Designing a helical minibinder against the phosphohistidine phosphatase SixA

The target was SixA from a Nitrospirales bacterium, an enzyme that removes phosphate from histidine. Its site consisted mostly of loops and included a basic cluster (R7, R20, K53 and R55), a stretch from E10 to E18 that was acidic apart from residues such as L15, a patch formed by P81, N82, L105 and P106, and the polar pair S128 and T129.

Target sequence: MQLYLMRHGEAEPELTNEKRPLSETGRNDIQRVAAFVRANIAVKVDTVFHSGKTRARETAEIIFSAVTSSMLMQIDKHLSPNADPEIWKDRLVGERENLMLVGHLPHLNRLGALLVCADALQTVVNFSTGTLVCLESHDSESWVVRWVITPEFLKRQMMGHAE

The binder had 82 residues and met the site through helices 1, 2 and 4.

Starting binder sequence: MAQKVLKNYRRLFKGIKDAKDLKNGIDDLLEQAMELKKAGLLSNEEKEEFIELFREALAEQLEKGDKEAEEILKRIEERIRQ

Modelled complex:
Amino acid sequence: MQLYLMRHGEAEPELTNEKRPLSETGRNDIQRVAAFVRANIAVKVDTVFHSGKTRARETAEIIFSAVTSSMLMQIDKHLSPNADPEIWKDRLVGERENLMLVGHLPHLNRLGALLVCADALQTVVNFSTGTLVCLESHDSESWVVRWVITPEFLKRQMMGHAE
Amino acid sequence: MAQKVLKNYRRLFKGIKDAKDLKNGIDDLLEQAMELKKAGLLSNEEKEEFIELFREALAEQLEKGDKEAEEILKRIEERIRQ
């Protein structure tokens, strides 16, 4: 199965807006990732999950338009910034469907490291805001990174490939 | 709950090299501190531990006399201690 991990886009500062919606930059970044995915990658999932925080929900809404999903988006509180990564690791045991998780640091770092290295204290991927990662497993125990897409990388590519 | 958040963010900040990522981390940490405070899960000692972590994260900017960093830390202190 393939597991897609996405960090939310850049958000408004906490001191400016406590709801922390996506900033204009953050929204544009996610739209770039979505356009690239739509044009170049056939992402098919059963469900897109997000943490319920505004910045994650808005990110999920944008990327949802670019993927094929069997279910409507769902909230999972275990995608919050400080959630226990073992919860999603255990949830993925025996999972056969592709899933997308839209979340936060440090949780996404810890979950990715837990899956790939069996050690949540390692660092496997640099999750800048708007980063989309594809992980793959055939047995729910051994995980590899298939690819990483960042908004910064795509800014260099977008002018050559259309939107 | 507070100690787990403090531990996770201390580790996160050690890995940050970019000013943009630092700002995002500061905002995420403040959101977490405020959620714990609203839930009644921060002792006065823990409030000061969060403030010290913010000061540590901003140490380079504060040492350079960065007025924006000084104002941000002041607003964070007020928000947490209130």

All structures and binding changes here were computed by a structure prediction model, and none was measured. Each trial mutated the best design so far, called the incumbent, and was compared with it.

In trial 1, the V5I/R79K variant was predicted to be about as able to bind as the starting design. On helix 1, isoleucine rested against target N82, which valine had only grazed. On helix 4, lysine gave up arginine's salt bridge to target E18 and lay against L15. The changes may have offset each other, or both may have mattered little. Neither was kept.

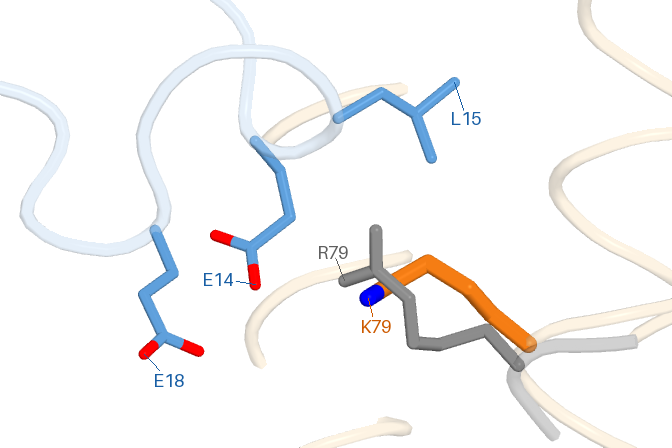
R79K is shown near target E14, L15 and E18, with the old side chain gray, the new one orange and the target blue. Only one of the repeated predictions is pictured each time, with dashes for its possible hydrogen bonds; only those that persist from model to model count as bonds in the text.

In trial 2, once N24W/R75Y was introduced, the binder was expected to bind far more loosely. N24 on helix 2 had sat at the edge of contact with target R7, E10, R20 and T129, while R75 on helix 4 had lain against target L15 and hydrogen bonded to its backbone. The variant could not be placed reliably. Tryptophan may have been too bulky for its polar surroundings, but the two mutations could not be judged separately.

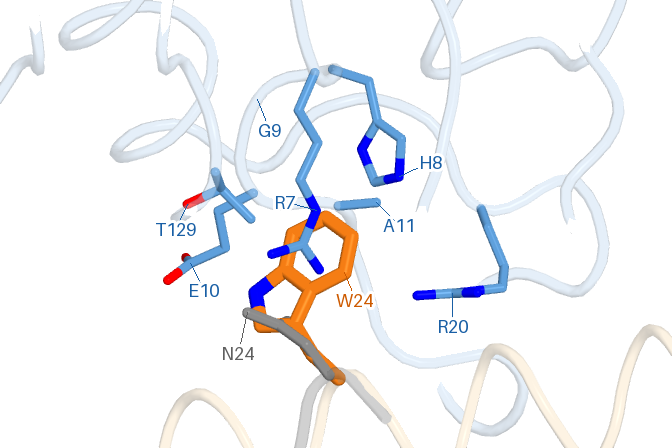
N24W is shown with target R7 to A11, R20 and T129.

In trial 3, the modelled interaction with the Q32R variant suffered. Glutamine on helix 2 had hydrogen bonded to target N82, which arginine scarcely reached, and binder K20 lost its salt bridge to target E10. A long, positive side chain probably fitted poorly so near target K53.

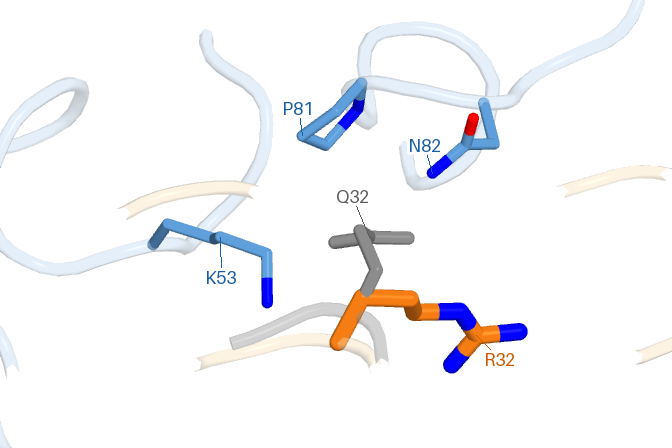
Q32R is shown with target K53, P81 and N82.

In trial 4, E31H/E35I was expected to weaken the complex greatly. Both helix 2 glutamates had formed salt bridges with target K53, and E31 another with R55. No dependable pose emerged. Removing both charges likely cost more than was gained by ending E31's repulsion with target E14.

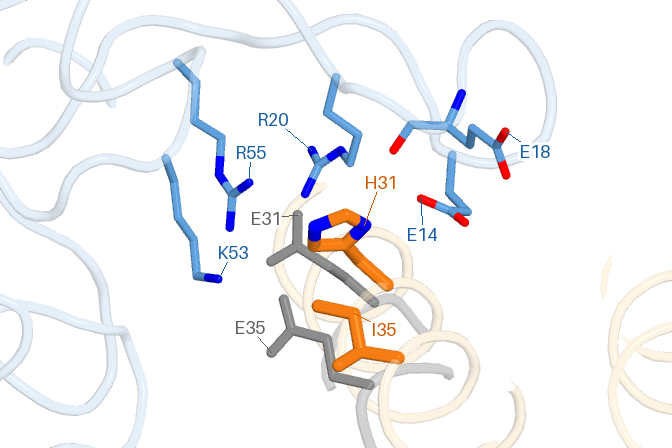
E31H/E35I is shown with target E14, E18, R20, K53 and R55.

The predicted outcome of trial 5, L30F, was a loss of binding. Like leucine, phenylalanine on helix 2 packed against target E14 and L15. Binder D28 gained a salt bridge to target R7, but binder D27 lost its hydrogen bond to the E14 backbone, suggesting that the ring shifted the helix against the loop.

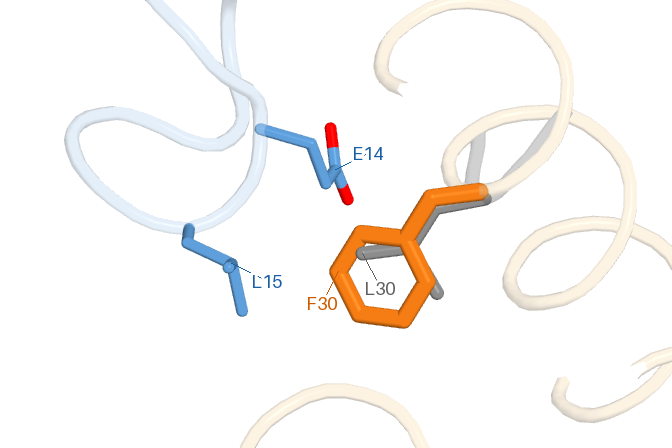
L30F is shown with target E14 and L15.

In trial 6, D28Q was thought to leave the binder less able to bind. The aspartate on helix 2 had paired with target R20 and R55, whose charges a neutral amide could not balance. That was the likely cause, although the variant's pose was too uncertain to confirm it.

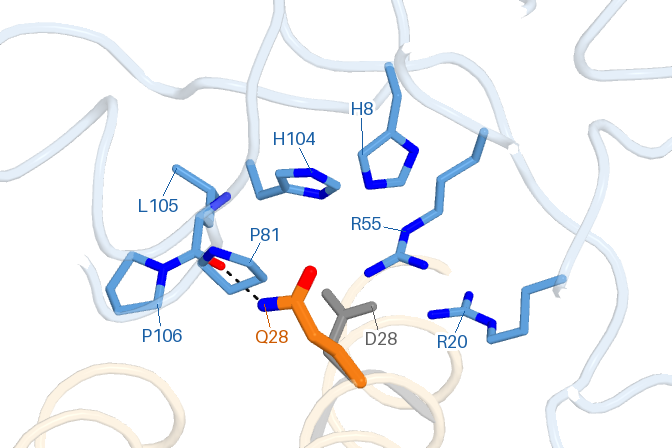
D28Q is shown among target residues including H8, R20, R55 and H104.

In trial 7, with N24Q/L29A in place, the binder was predicted to bind far more tightly. Glutamine, one carbon longer than asparagine, packed against target E10 and T129 and hydrogen bonded to the A11 backbone. Binder Y9 also gained a hydrogen bond to target N82, and binder D21 settled against S128. Position 29, also on helix 2, had no lasting target contact before or after. The extra reach at 24 offered the visible explanation, but an indirect contribution from alanine could not be excluded. This variant became the incumbent.

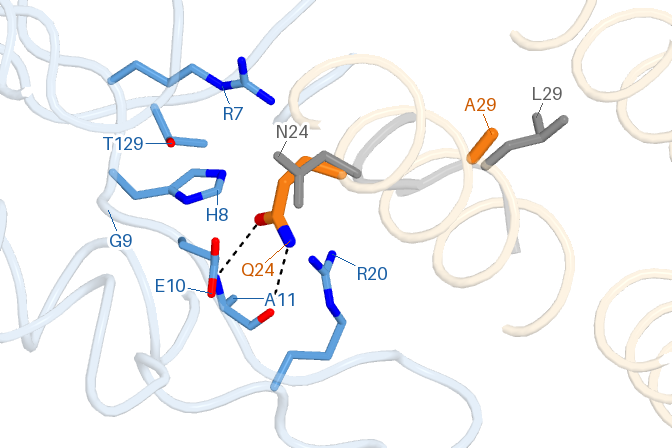
N24Q/L29A is shown with target R7 to A11, R20 and T129.

In trial 8, the computed interaction with the Q32E variant was essentially unaffected. Glutamate kept the hydrogen bond to target N82 but lost the packing on P81. Elsewhere, binder Q24 bonded to target R20 and binder R79 paired with target E14. Set beside Q32R, this suggested that reaching N82 mattered more than being neutral. The incumbent stayed.

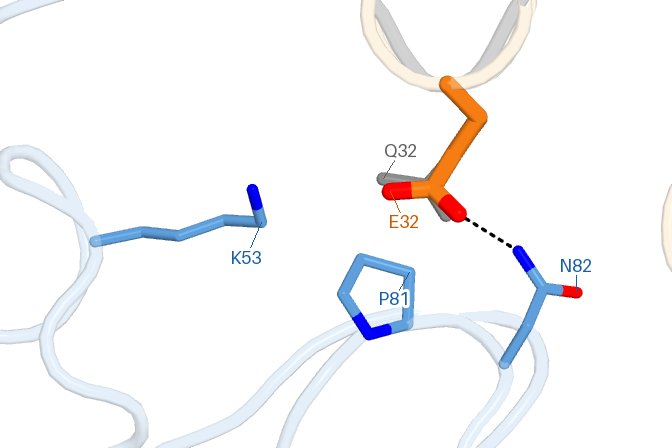
Q32E is shown with target K53, P81 and N82.

In trial 9, L12R was expected to weaken the complex sharply. Leucine on helix 1 had packed against target L105. Arginine hydrogen bonded to that residue's backbone but brought positive charge close to target R7. Binder V5 lost its packing on target N82, and binder N8 and Y9 lost theirs on P106, so repulsion and the missing hydrophobic contact apparently unseated the helix.

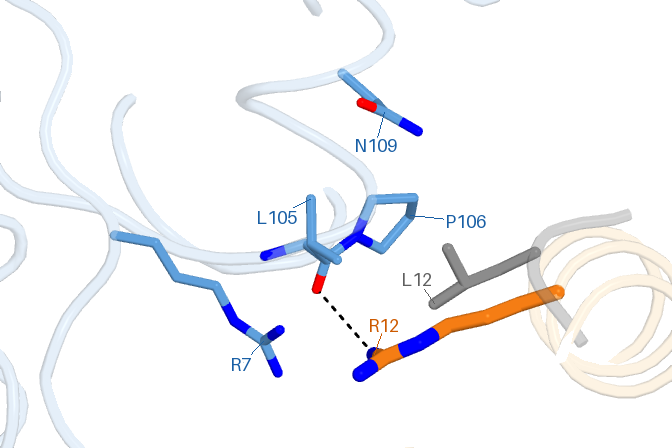
L12R is shown with target R7, L105, P106 and N109.

The predicted outcome of trial 10, R75L, was no real change in binding. Leucine still packed against target L15 but could not hydrogen bond to its backbone. That bond therefore seemed dispensable, with nonpolar contact sufficient here. The incumbent kept R75.

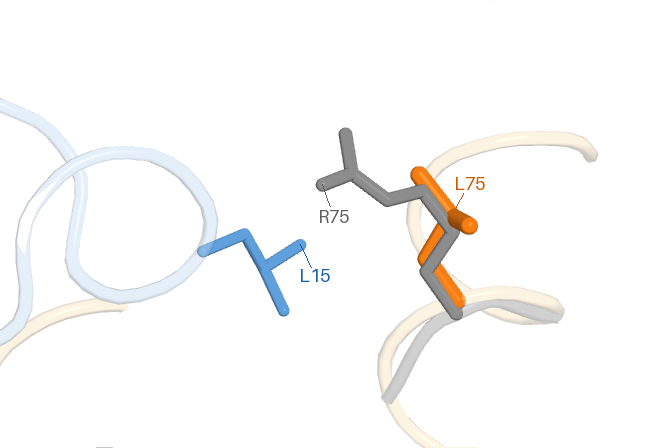
R75L is shown with target L15.

In trial 11, K20E/E31M was thought to leave the binder much less able to bind. Binder K20 on helix 2 had formed salt bridges with target E10 and E152, which glutamate would be expected to repel. Methionine at 31 removed the charge that had paired with target K53 and R55. Either could have been responsible, and there was no trustworthy pose to inspect.

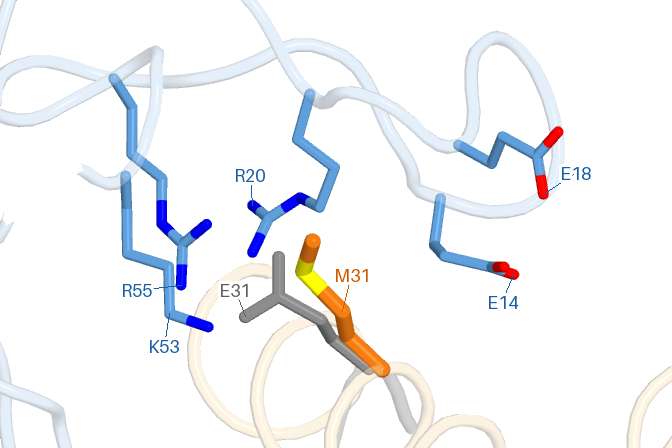
E31M is shown with target E14, E18, R20, K53 and R55.

In trial 12, once R79W was introduced, the binder was modelled as binding more loosely. Tryptophan exchanged the salt bridge to target E18 for packing across E14, L15 and E18. Since lysine had also lost that bridge in trial 1 without an overall cost, the problem may have been a bulky, uncharged ring on an acidic loop.

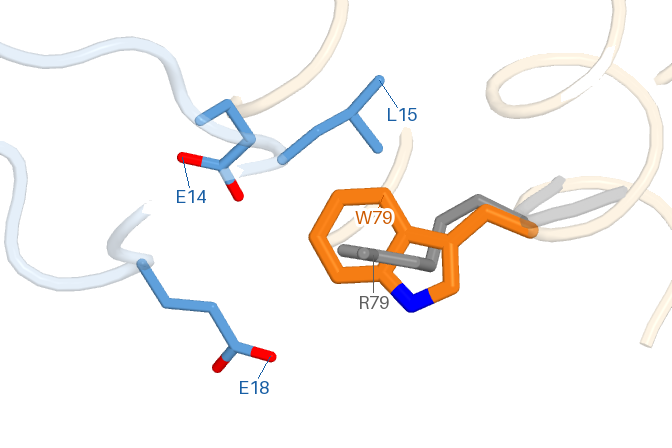
R79W is shown with target E14, L15 and E18.

In trial 13, the predicted interaction with the D27G variant suffered. Aspartate on helix 2 had packed against target P13 and R20 and hydrogen bonded to the E14 backbone, whereas glycine hardly met the target and may also have loosened the helix. Binder R79 gained a salt bridge to target E14 and binder E31 moved away from that residue, but this evidently did not compensate.

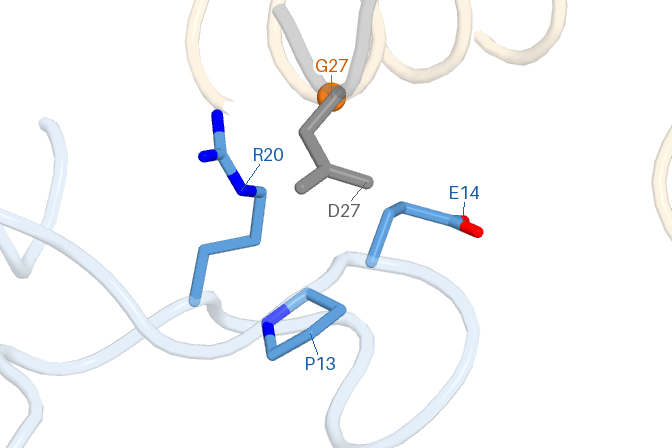
D27G is shown with target P13, E14 and R20.

In trial 14, D21Q was expected to strengthen the complex. Aspartate on helix 2 had formed a salt bridge with target R7 and rested on S128. Glutamine kept that packing and hydrogen bonded to R7 and to both the side chain and backbone of T129. An amide can donate as well as accept hydrogen bonds, which probably outweighed the lost charge and the loss of binder R11's bond to the target L121 backbone. This variant became the incumbent.

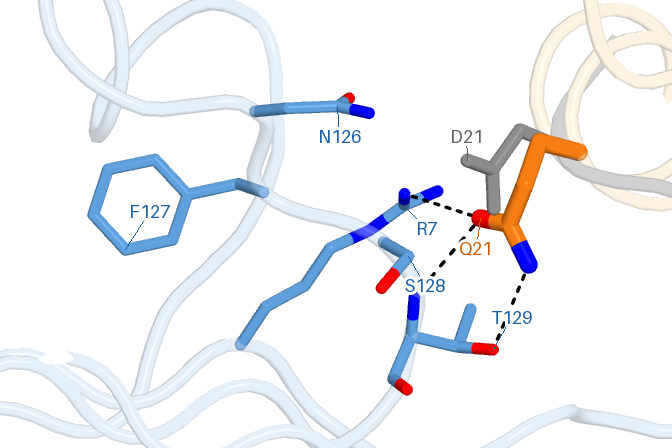
D21Q is shown with target R7 and N126 to T129.

The predicted outcome of trial 15, L30F on the new incumbent, was a loss of binding. The ring again lay against target E14 and L15. Binder Y9 gained packing on target N82, while binder R75 lost its bond to the L15 backbone. That bond had seemed dispensable, so the contacts did not fully explain the result, though both L30F trials suggested limited room.

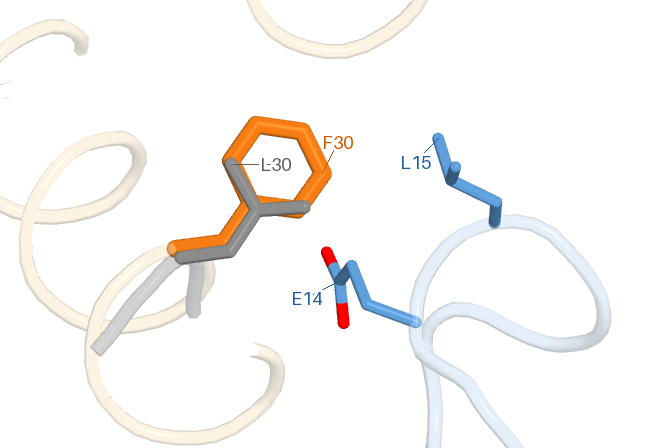
L30F is shown with target E14 and L15.

In trial 16, Q21M/R79D was thought to leave the binder far less able to bind. Methionine lost glutamine's hydrogen bonds to target R7 and T129 and lay against N126 instead. Aspartate at 79 lost the salt bridge to target E18 and only brushed L15. Binder Y9's bond to target N82 and binder D27's packing on target R20 also disappeared, despite new packing by binder L12 and E31. Both mutations plausibly contributed.

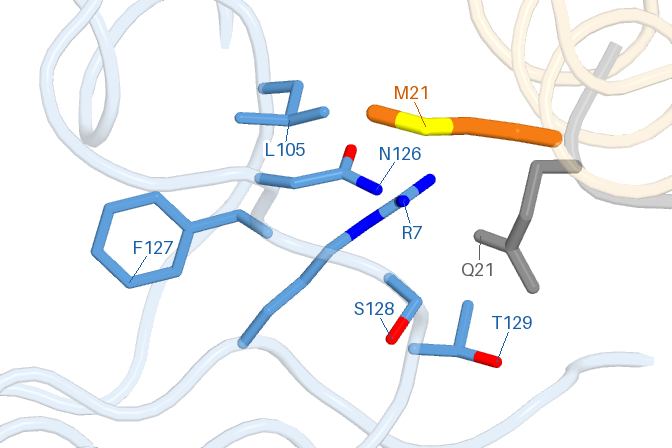
Q21M is shown with target R7, L105 and N126 to T129.

The best design overall came from trial 14 and carried D21Q/N24Q/L29A. It was predicted to bind far better than the starting design, with a confidently modelled interface.

Final binder sequence: MAQKVLKNYRRLFKGIKDAKQLKQGIDDALEQAMELKKAGLLSNEEKEEFIELFREALAEQLEKGDKEAEEILKRIEERIRQ

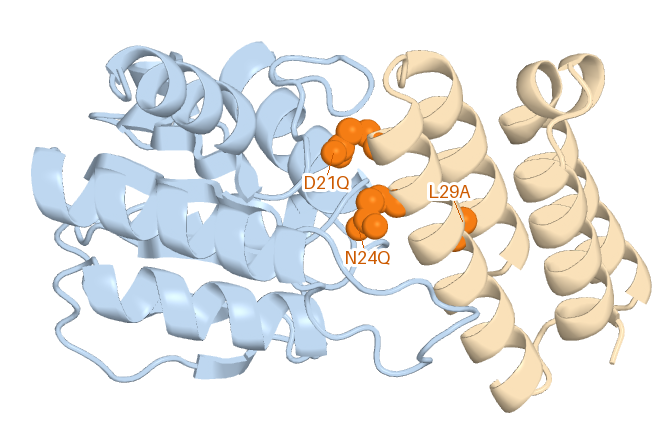
The final complex is shown with the target pale blue, the binder pale orange and the changed side chains as orange spheres.

Taken together, the predictions favored an interface carried mainly by binder helix 2. They favored glutamine at 21 for target R7 and T129, glutamine at 24 for the target A11 backbone (tested only alongside L29A), and aspartate at 27 for the E14 backbone. Acidic side chains at 28, 31 and 35 suited the target's basic cluster, though only 28 was tested alone. Leucine was preferred at 12 against target L105 and at 30 against L15, and either glutamine or glutamate served at 32 beside target N82. On helix 4, position 75 accepted arginine or leucine, and 79 fared best with a positive side chain. The predictions argued against arginine at 12 or 32, glycine at 27, aromatic rings at 30 or 79, and stripping negative charge from the face that met target R20, K53 and R55.